# Fitting a minibinder to a tRNA methyltransferase

Let's begin with an arginine. It sits on a loop of our target, the tRNA (guanine-N(7)-)-methyltransferase of Desulfoluna, near a helix bearing a glutamate and a tyrosine. Facing it is a 67-residue minibinder. Every structure and every effect on binding here comes from computation, with no experiment behind it.

Here is the target: MAKKKLMRYEEIHNFPNVIYTEIVDAENRIVSRNWDEHAFEKAQDTVVEIGCGRGEYCIDLARRNPHKNYVGVDLKADRLYIGALKAKEEGLTNVMFVRIRVEYLIPFLGDQKLSEAWITFPDPYNRTVNGRKRLTAGTFLDVYRHIVEPGALLHLKTDDPTLYEFSLESLKENGAEILFHTNDLYSVTEELGDATAVQTTYEKRYIKEGRLIKYIRFCLN

And here is the starting binder: QEITDEEMEEEFRRAKRENKGKSPAELMAIFFAIMAENGVDYSAFSDDDDDEQAFAFFKAALRIVFE

The predicted pose of the binder on its target:
Amino acid sequence: MAKKKLMRYEEIHNFPNVIYTEIVDAENRIVSRNWDEHAFEKAQDTVVEIGCGRGEYCIDLARRNPHKNYVGVDLKADRLYIGALKAKEEGLTNVMFVRIRVEYLIPFLGDQKLSEAWITFPDPYNRTVNGRKRLTAGTFLDVYRHIVEPGALLHLKTDDPTLYEFSLESLKENGAEILFHTNDLYSVTEELGDATAVQTTYEKRYIKEGRLIKYIRFCLN
Amino acid sequence: QEITDEEMEEEFRRAKRENKGKSPAELMAIFFAIMAENGVDYSAFSDDDDDEQAFAFFKAALRIVFE
């Protein structure tokens, strides 16, 4: 088990659909900008999933939406490896994975803008006194505001009621426009597209455990 | 020895003035490099939380870039 995990770490650098980045090189202290839309087979709108884990969500999104490109962002190389392998095995050319901290997205993306963002089941940080580390806190909303196109839709899915309420308040405090929200995503009758059509194995397990899935759709101005 | 919040912010503002015409992405890269020179480095590929000062520096960097 440990040996297999180490092999995955070593192999991820060689995957053509994984970008492995650093903030600065030792000489210049500048993030290498190897973001390149030409790494995708087609130049088309690009959507990000922040905290993608094993990439189940963005892979299903990419399969459903072949006219869009998808980028899964996470810190955990072994999870990204699983996603990259699955995408390769399925022949998907419109999804890639990036091992990067969210704090570094602005310099990494450069002039590239994203047409949509998904924040799926992020760490709620309920054990810390500082909710400012939550991915919907104002500092991170400012990152998203500068990496997405004007009018881009952003989506939060979570089972955590504290994160859901925090996120509603944070969005209001930071000038976001909340377009739709629900404490119980699968009880609503509205047509919500990929928010309800795409479910991960973890989300399905939460539902079987009786947890309600919360959802917020918003835009940043 | 250790840089204060005020000193780091002064370094960010000086760097911004010295790099007039750089894009926000380029300025953020420069600010992260300044943080690394002062022992605050987000380049690690781990899920360890940063300390409160490192987060404060990042927050200040983001604010100053877009002023």

That arginine is the target's R101, and its neighbours are E103 and Y104. The binder meets them with a long loop, while its second helix lies against target I106 and P107 and its third reaches R132 and T139. Each candidate changes only the binder and is compared with the best design so far.

## F58->N

F58, in the third helix, rests against target E103 and T139. Our calculations indicate that F58->N strongly disfavors complex formation, and no reliable pose emerges. A small, polar asparagine probably cannot cover the surface the ring does.

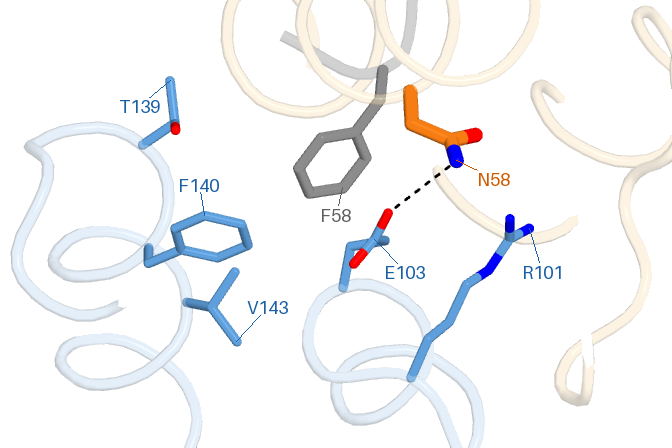
F58->N near target E103 and T139, with the old side chain gray, the new one orange and target residues blue. Only one of the repeated predictions is pictured each time, with dashes for its possible hydrogen bonds; the description keeps to bonds found in a majority of the models.

## A25->K, E26->Q, D50->I, F55->Q

In the second helix, A25 touches target I106 and G110, while E26 has no steady partner. Loop residue D50 pairs with target R101, and third-helix F55 lies against R132, T139 and F140.

This candidate's predicted affinity trails far behind the starting design's, with no dependable pose. Crowding, a lost salt bridge and a lost ring could each contribute.

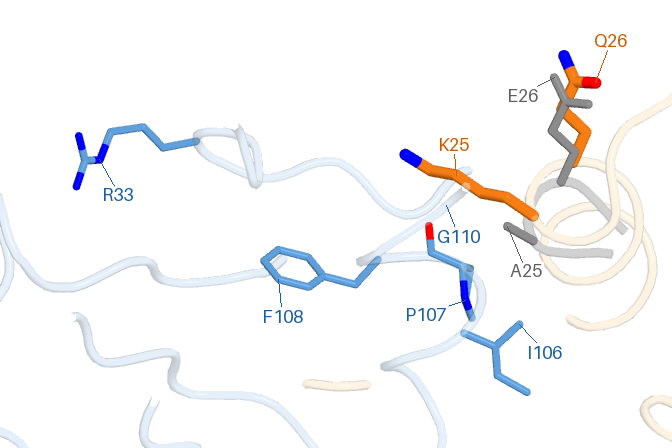
A25->K and E26->Q near target I106, P107 and G110.

## E2->S, A36->K, F45->Q

E2, near the N-terminus, and A36, in the second helix, make no lasting target contact. Loop residue F45 leans on target R99. Under these changes, interaction is predicted to be favored, so we carry all three forward.

Q45 still meets R99 and adds hydrogen bonds to target T21 and the E22 backbone. The pose shifts, linking binder S46 to R101 and D50 to K133. An amide plausibly suits this polar patch, though it is not tested alone.

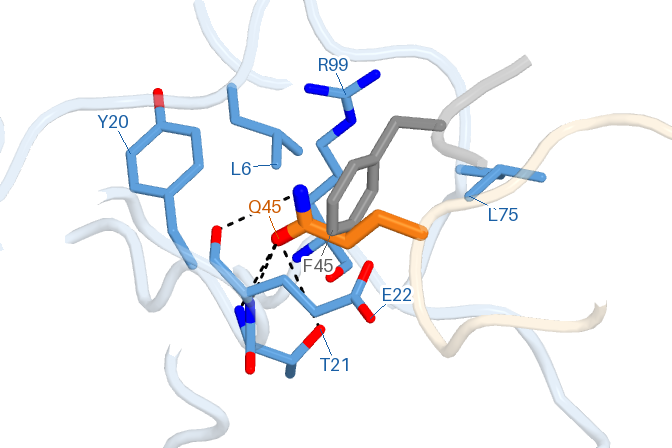
F45->Q near target T21, E22 and R99.

## Q45->M, F58->W, L62->F

Q45 and F58 hold the contacts we have just seen, and third-helix L62 touches target V143. What these changes do to predicted binding is weaken it, so we set them aside.

W58 bonds to the target's E103 backbone, and F62 spreads across I106, D142, V143 and H146. But M45 loses the bonds to T21 and E22, and the shifted pose breaks the D50 salt bridge to K133. Extra bulk apparently fails to repay those losses.

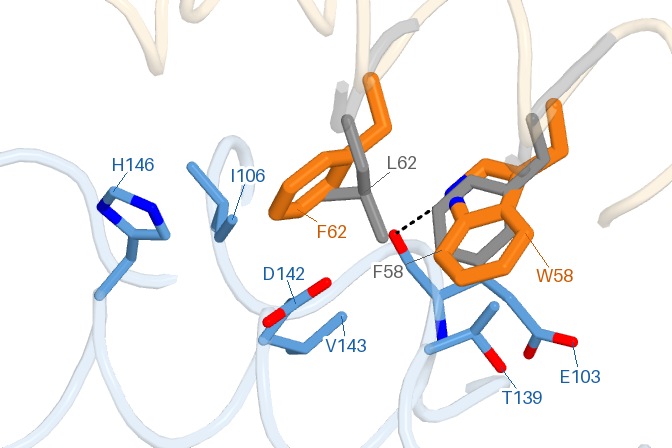
L62->F and F58->W near target E103, V143 and H146.

## E52->Y, F55->H, F58->D

In the third helix, E52 forms a salt bridge with target R132, F55 covers R132 and T139, and F58 meets E103 and T139. Our calculations indicate that this candidate strongly disfavors the complex, leaving no credible pose. It gives up a charge pair and both phenylalanines, and D58 may repel E103.

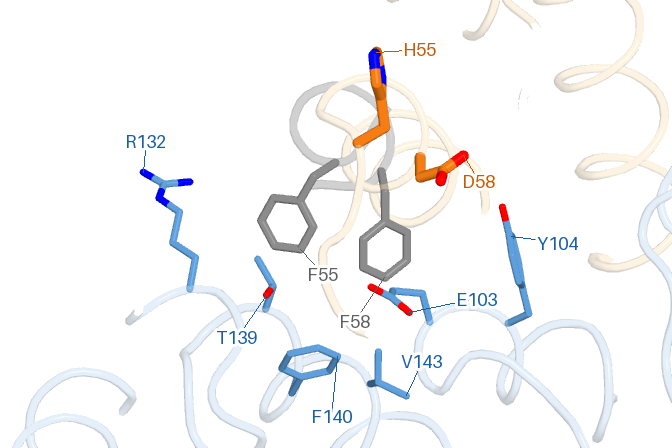
F55->H and F58->D near target E103, R132 and T139.

## P24->D, Y42->M, F55->R, F58->R

P24, in the second helix, touches target H146. Loop residue Y42 contacts R101, E103 and Y104, while F55 and F58 flank T139. The modelled affinity falls short of the best design so far.

In a shifted pose, D24 still touches H146, but M42 retains only Y104. R58 pairs with target E103, yet sits near R101, and R55 approaches K133. Repulsion between like charges may offset the new pairing.

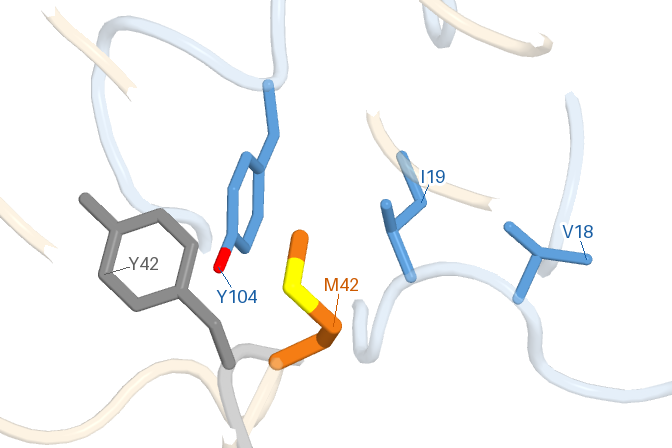
Y42->M near target Y104, with the old binder laid onto the new pose.

## M28->D, F55->D, K59->L

Second-helix M28 lies on target I106 and P107, F55 covers R132 and T139, and nearby K59 grazes T139. With these changes, interaction is expected to be heavily disfavored, and no pose is trustworthy. Burying aspartates where nonpolar side chains sat is a likely cost.

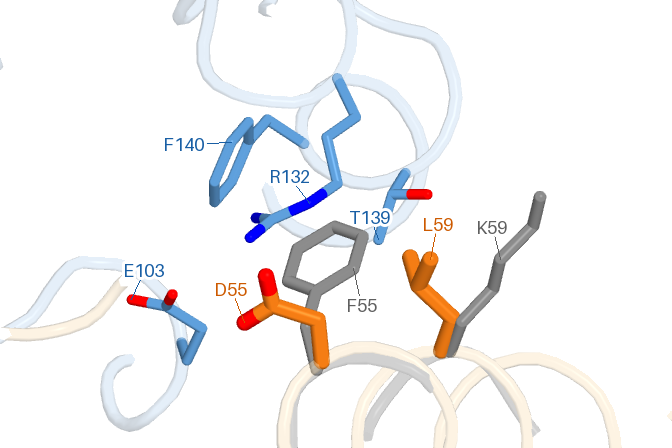
F55->D and K59->L near target R132 and T139, with the variant laid onto the earlier pose.

## P24->A, A25->L, Q45->M, E52->R

P24 touches target H146, A25 meets I106 and G110, Q45 bonds to T21 and E22, and E52 pairs with R132. The computed effect is to weaken binding sharply, with no settled pose. Leucine may crowd the alanine's spot, and R52 may repel R132, but we cannot apportion the blame.

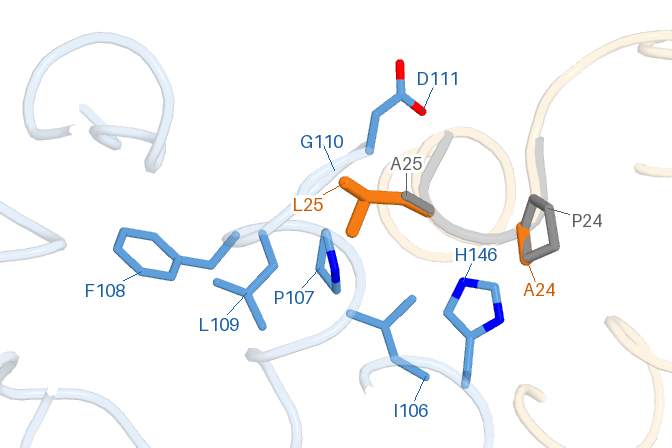
A25->L and P24->A near target I106, G110 and H146, with the variant laid onto the earlier pose.

## D51->N

Loop residue D51 has no steady target partner. Our calculations indicate that D51->N favors complex formation, and we keep it.

N51 only brushes target R132, but binder D49 gains a salt bridge with K133. Perhaps removing one charge from this very acidic stretch lets the loop settle differently.

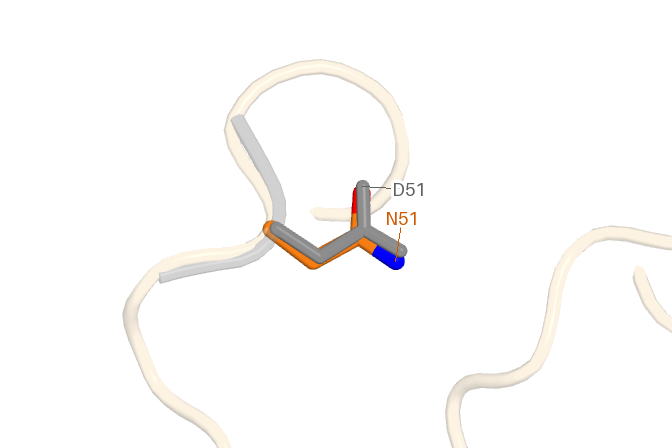
D51->N, with no target residue close enough to draw.

## Q45->M, F55->Y, K59->L

Q45 engages target T21, E22 and R99, F55 covers R132 and T139, and K59 rests on T139. Predicted affinity lags far behind the best design so far.

L59 keeps T139, but Y55 loses it, and M45 holds only a backbone bond to target R101. The pose shifts, and binder A44 and D48 let go of R101. Methionine's lack of an amide may again matter.

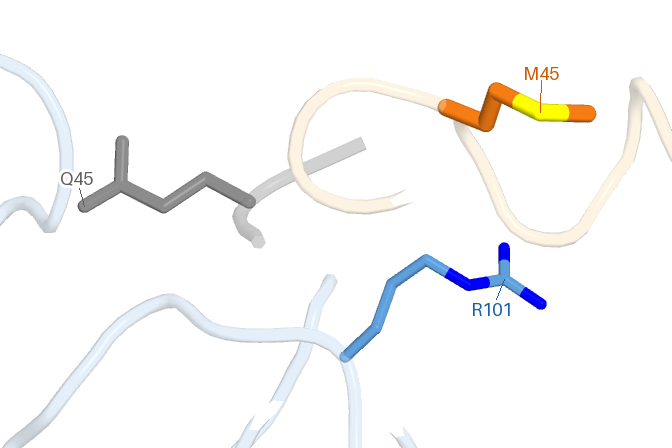
Q45->M near target R101, with the old binder laid onto the new pose.

## T4->S

T4, near the N-terminus, makes no lasting target contact. Under T4->S, interaction is predicted to be essentially unaffected. Serine finds no partner either, and we stay with threonine.

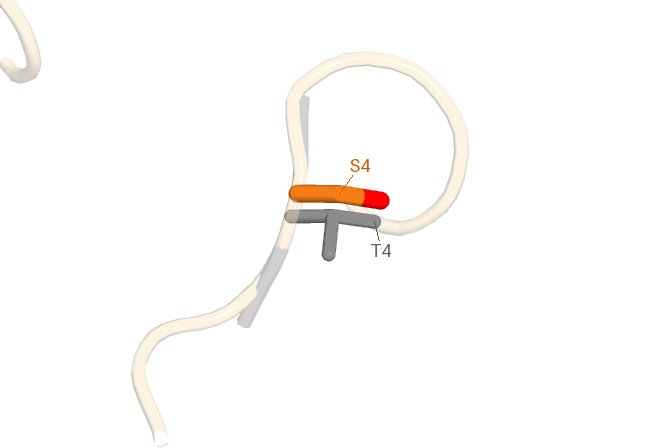
T4->S, with no target residue close enough to draw.

## A29->M, F55->L, F66->V

Second-helix A29 grazes target P107, F55 covers R132 and T139, and F66, near the C-terminus, meets I106 and H146. What this does to modelled binding is weaken it greatly, with no convincing pose. All the replacements are hydrophobic, so size and shape probably matter too.

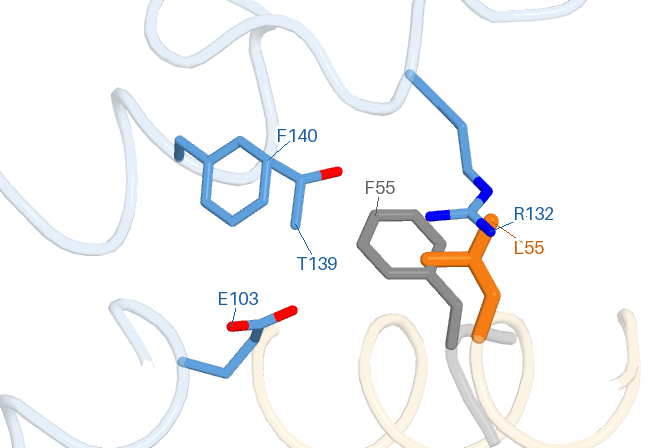
F55->L near target R132, T139 and F140, with the variant laid onto the earlier pose.

## M28->I, S43->F, S46->T, E52->D

M28 lies on target I106 and P107, and E52 pairs with R132. In the loop, S43 skims E22, R101 and Y104, while the S46 backbone bonds to R101.

Our calculations indicate that this candidate strongly disfavors the complex, and no reliable pose appears. F43 may be too bulky, or D52 too short.

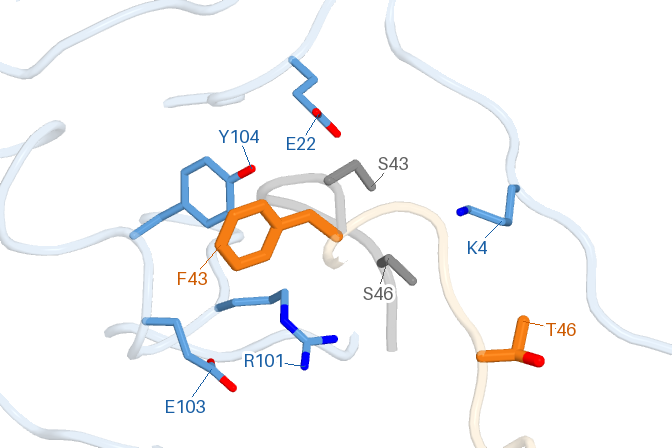
S43->F and S46->T near target E22, R101 and Y104, with the variant laid onto the earlier pose.

## E18->R

E18, in the first helix, has no steady target contact. The computed affinity with E18->R trails that of the best design so far.

R18 has no partner either, yet binder Y42 and A44 lose backbone bonds to target Y104 and R101, respectively. The contacts don't explain this distant effect.

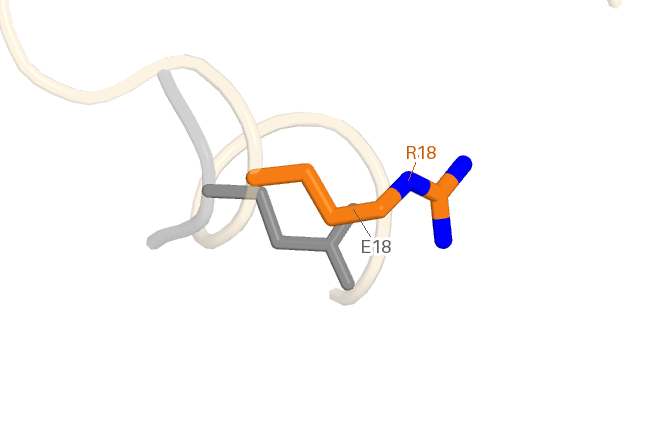
E18->R, with no target residue close enough to draw.

## D5->T, E18->R, S43->G, A44->P

First-helix D5 and E18 lack target partners. S43 skims the surface, while its loop neighbour A44 contacts target E22 and Y104 and bonds backbone to backbone with R101. Under these changes, interaction is predicted to be favored, and all four carry forward.

P44 keeps R101 and Y104, and binder D49 gains a salt bridge with R101, though contacts with E22 fall away. Glycine and proline may shape the loop well. Since E18->R alone lowers predicted binding, the gain presumably depends on its companions.

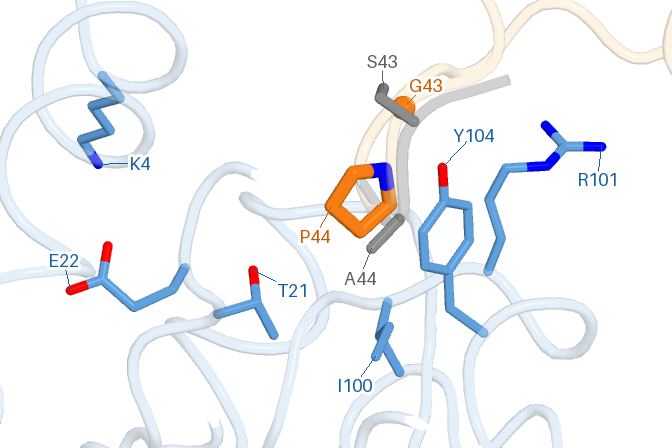
A44->P and S43->G near target E22, R101 and Y104.

## Y42->F, G43->P, Q45->F

Y42 hydrogen-bonds to target R101 and E103, G43 brushes R101 and Y104, and Q45 bonds to T21 and R99. The expected effect is to weaken binding, so we leave these changes behind.

F42 keeps its packing but loses those bonds, and F45 lies against target Y20, E22 and R99 without bonding. P43 grazes R101, while P44 loses R101 and Y104. Both the missing polar groups and a stiffer loop could be responsible.

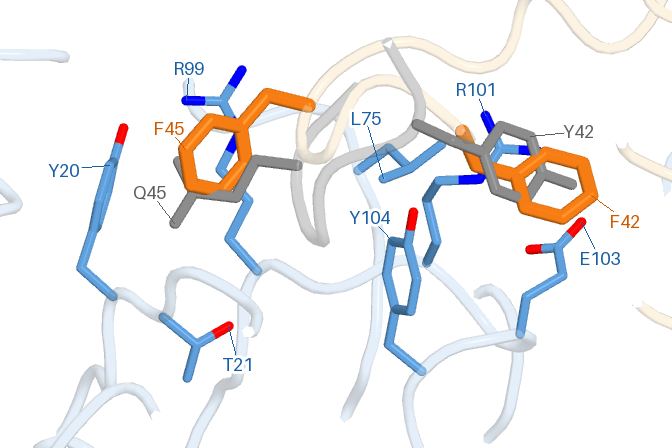
Q45->F and Y42->F near target T21, R99, R101 and E103.

## What the target asks for

The best design overall combines E2->S, D5->T, E18->R, A36->K, S43->G, A44->P, F45->Q and D51->N. It is predicted to bind far better than the start, with a confidently modelled interface.

Here is its sequence: QSITTEEMEEEFRRAKRRNKGKSPAELMAIFFAIMKENGVDYGPQSDDDDNEQAFAFFKAALRIVFE

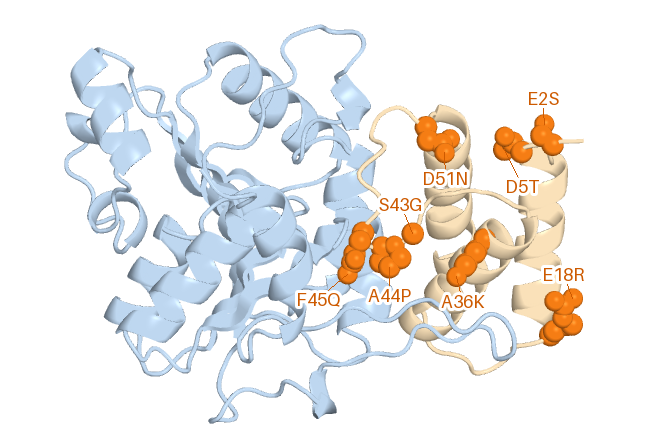
The final complex, with the target pale blue, the binder pale orange and side chains that differ from the start as orange spheres.

The predictions favor nonpolar packing from the binder's helices: a small A25 and a methionine at 28 against target I106, and phenylalanines at 32, 55, 58 and 66 along the surface spanning P107, E103, T139 and H146. Only F58 is tested alone, though every candidate replacing F55 also fares worse.

In the loop, they favor hydrogen bonding: Y42 to target R101 and E103, Q45 to T21, and the backbones of P44 and S46 to R101. Acidic D49, D50 and E52 complement target R101, K133 and R132, while position 51 does better with a neutral amide.

They argue against charges in the nonpolar contacts, positive side chains beside the target's basic residues, and trading the loop's hydrogen bonds for hydrophobic bulk.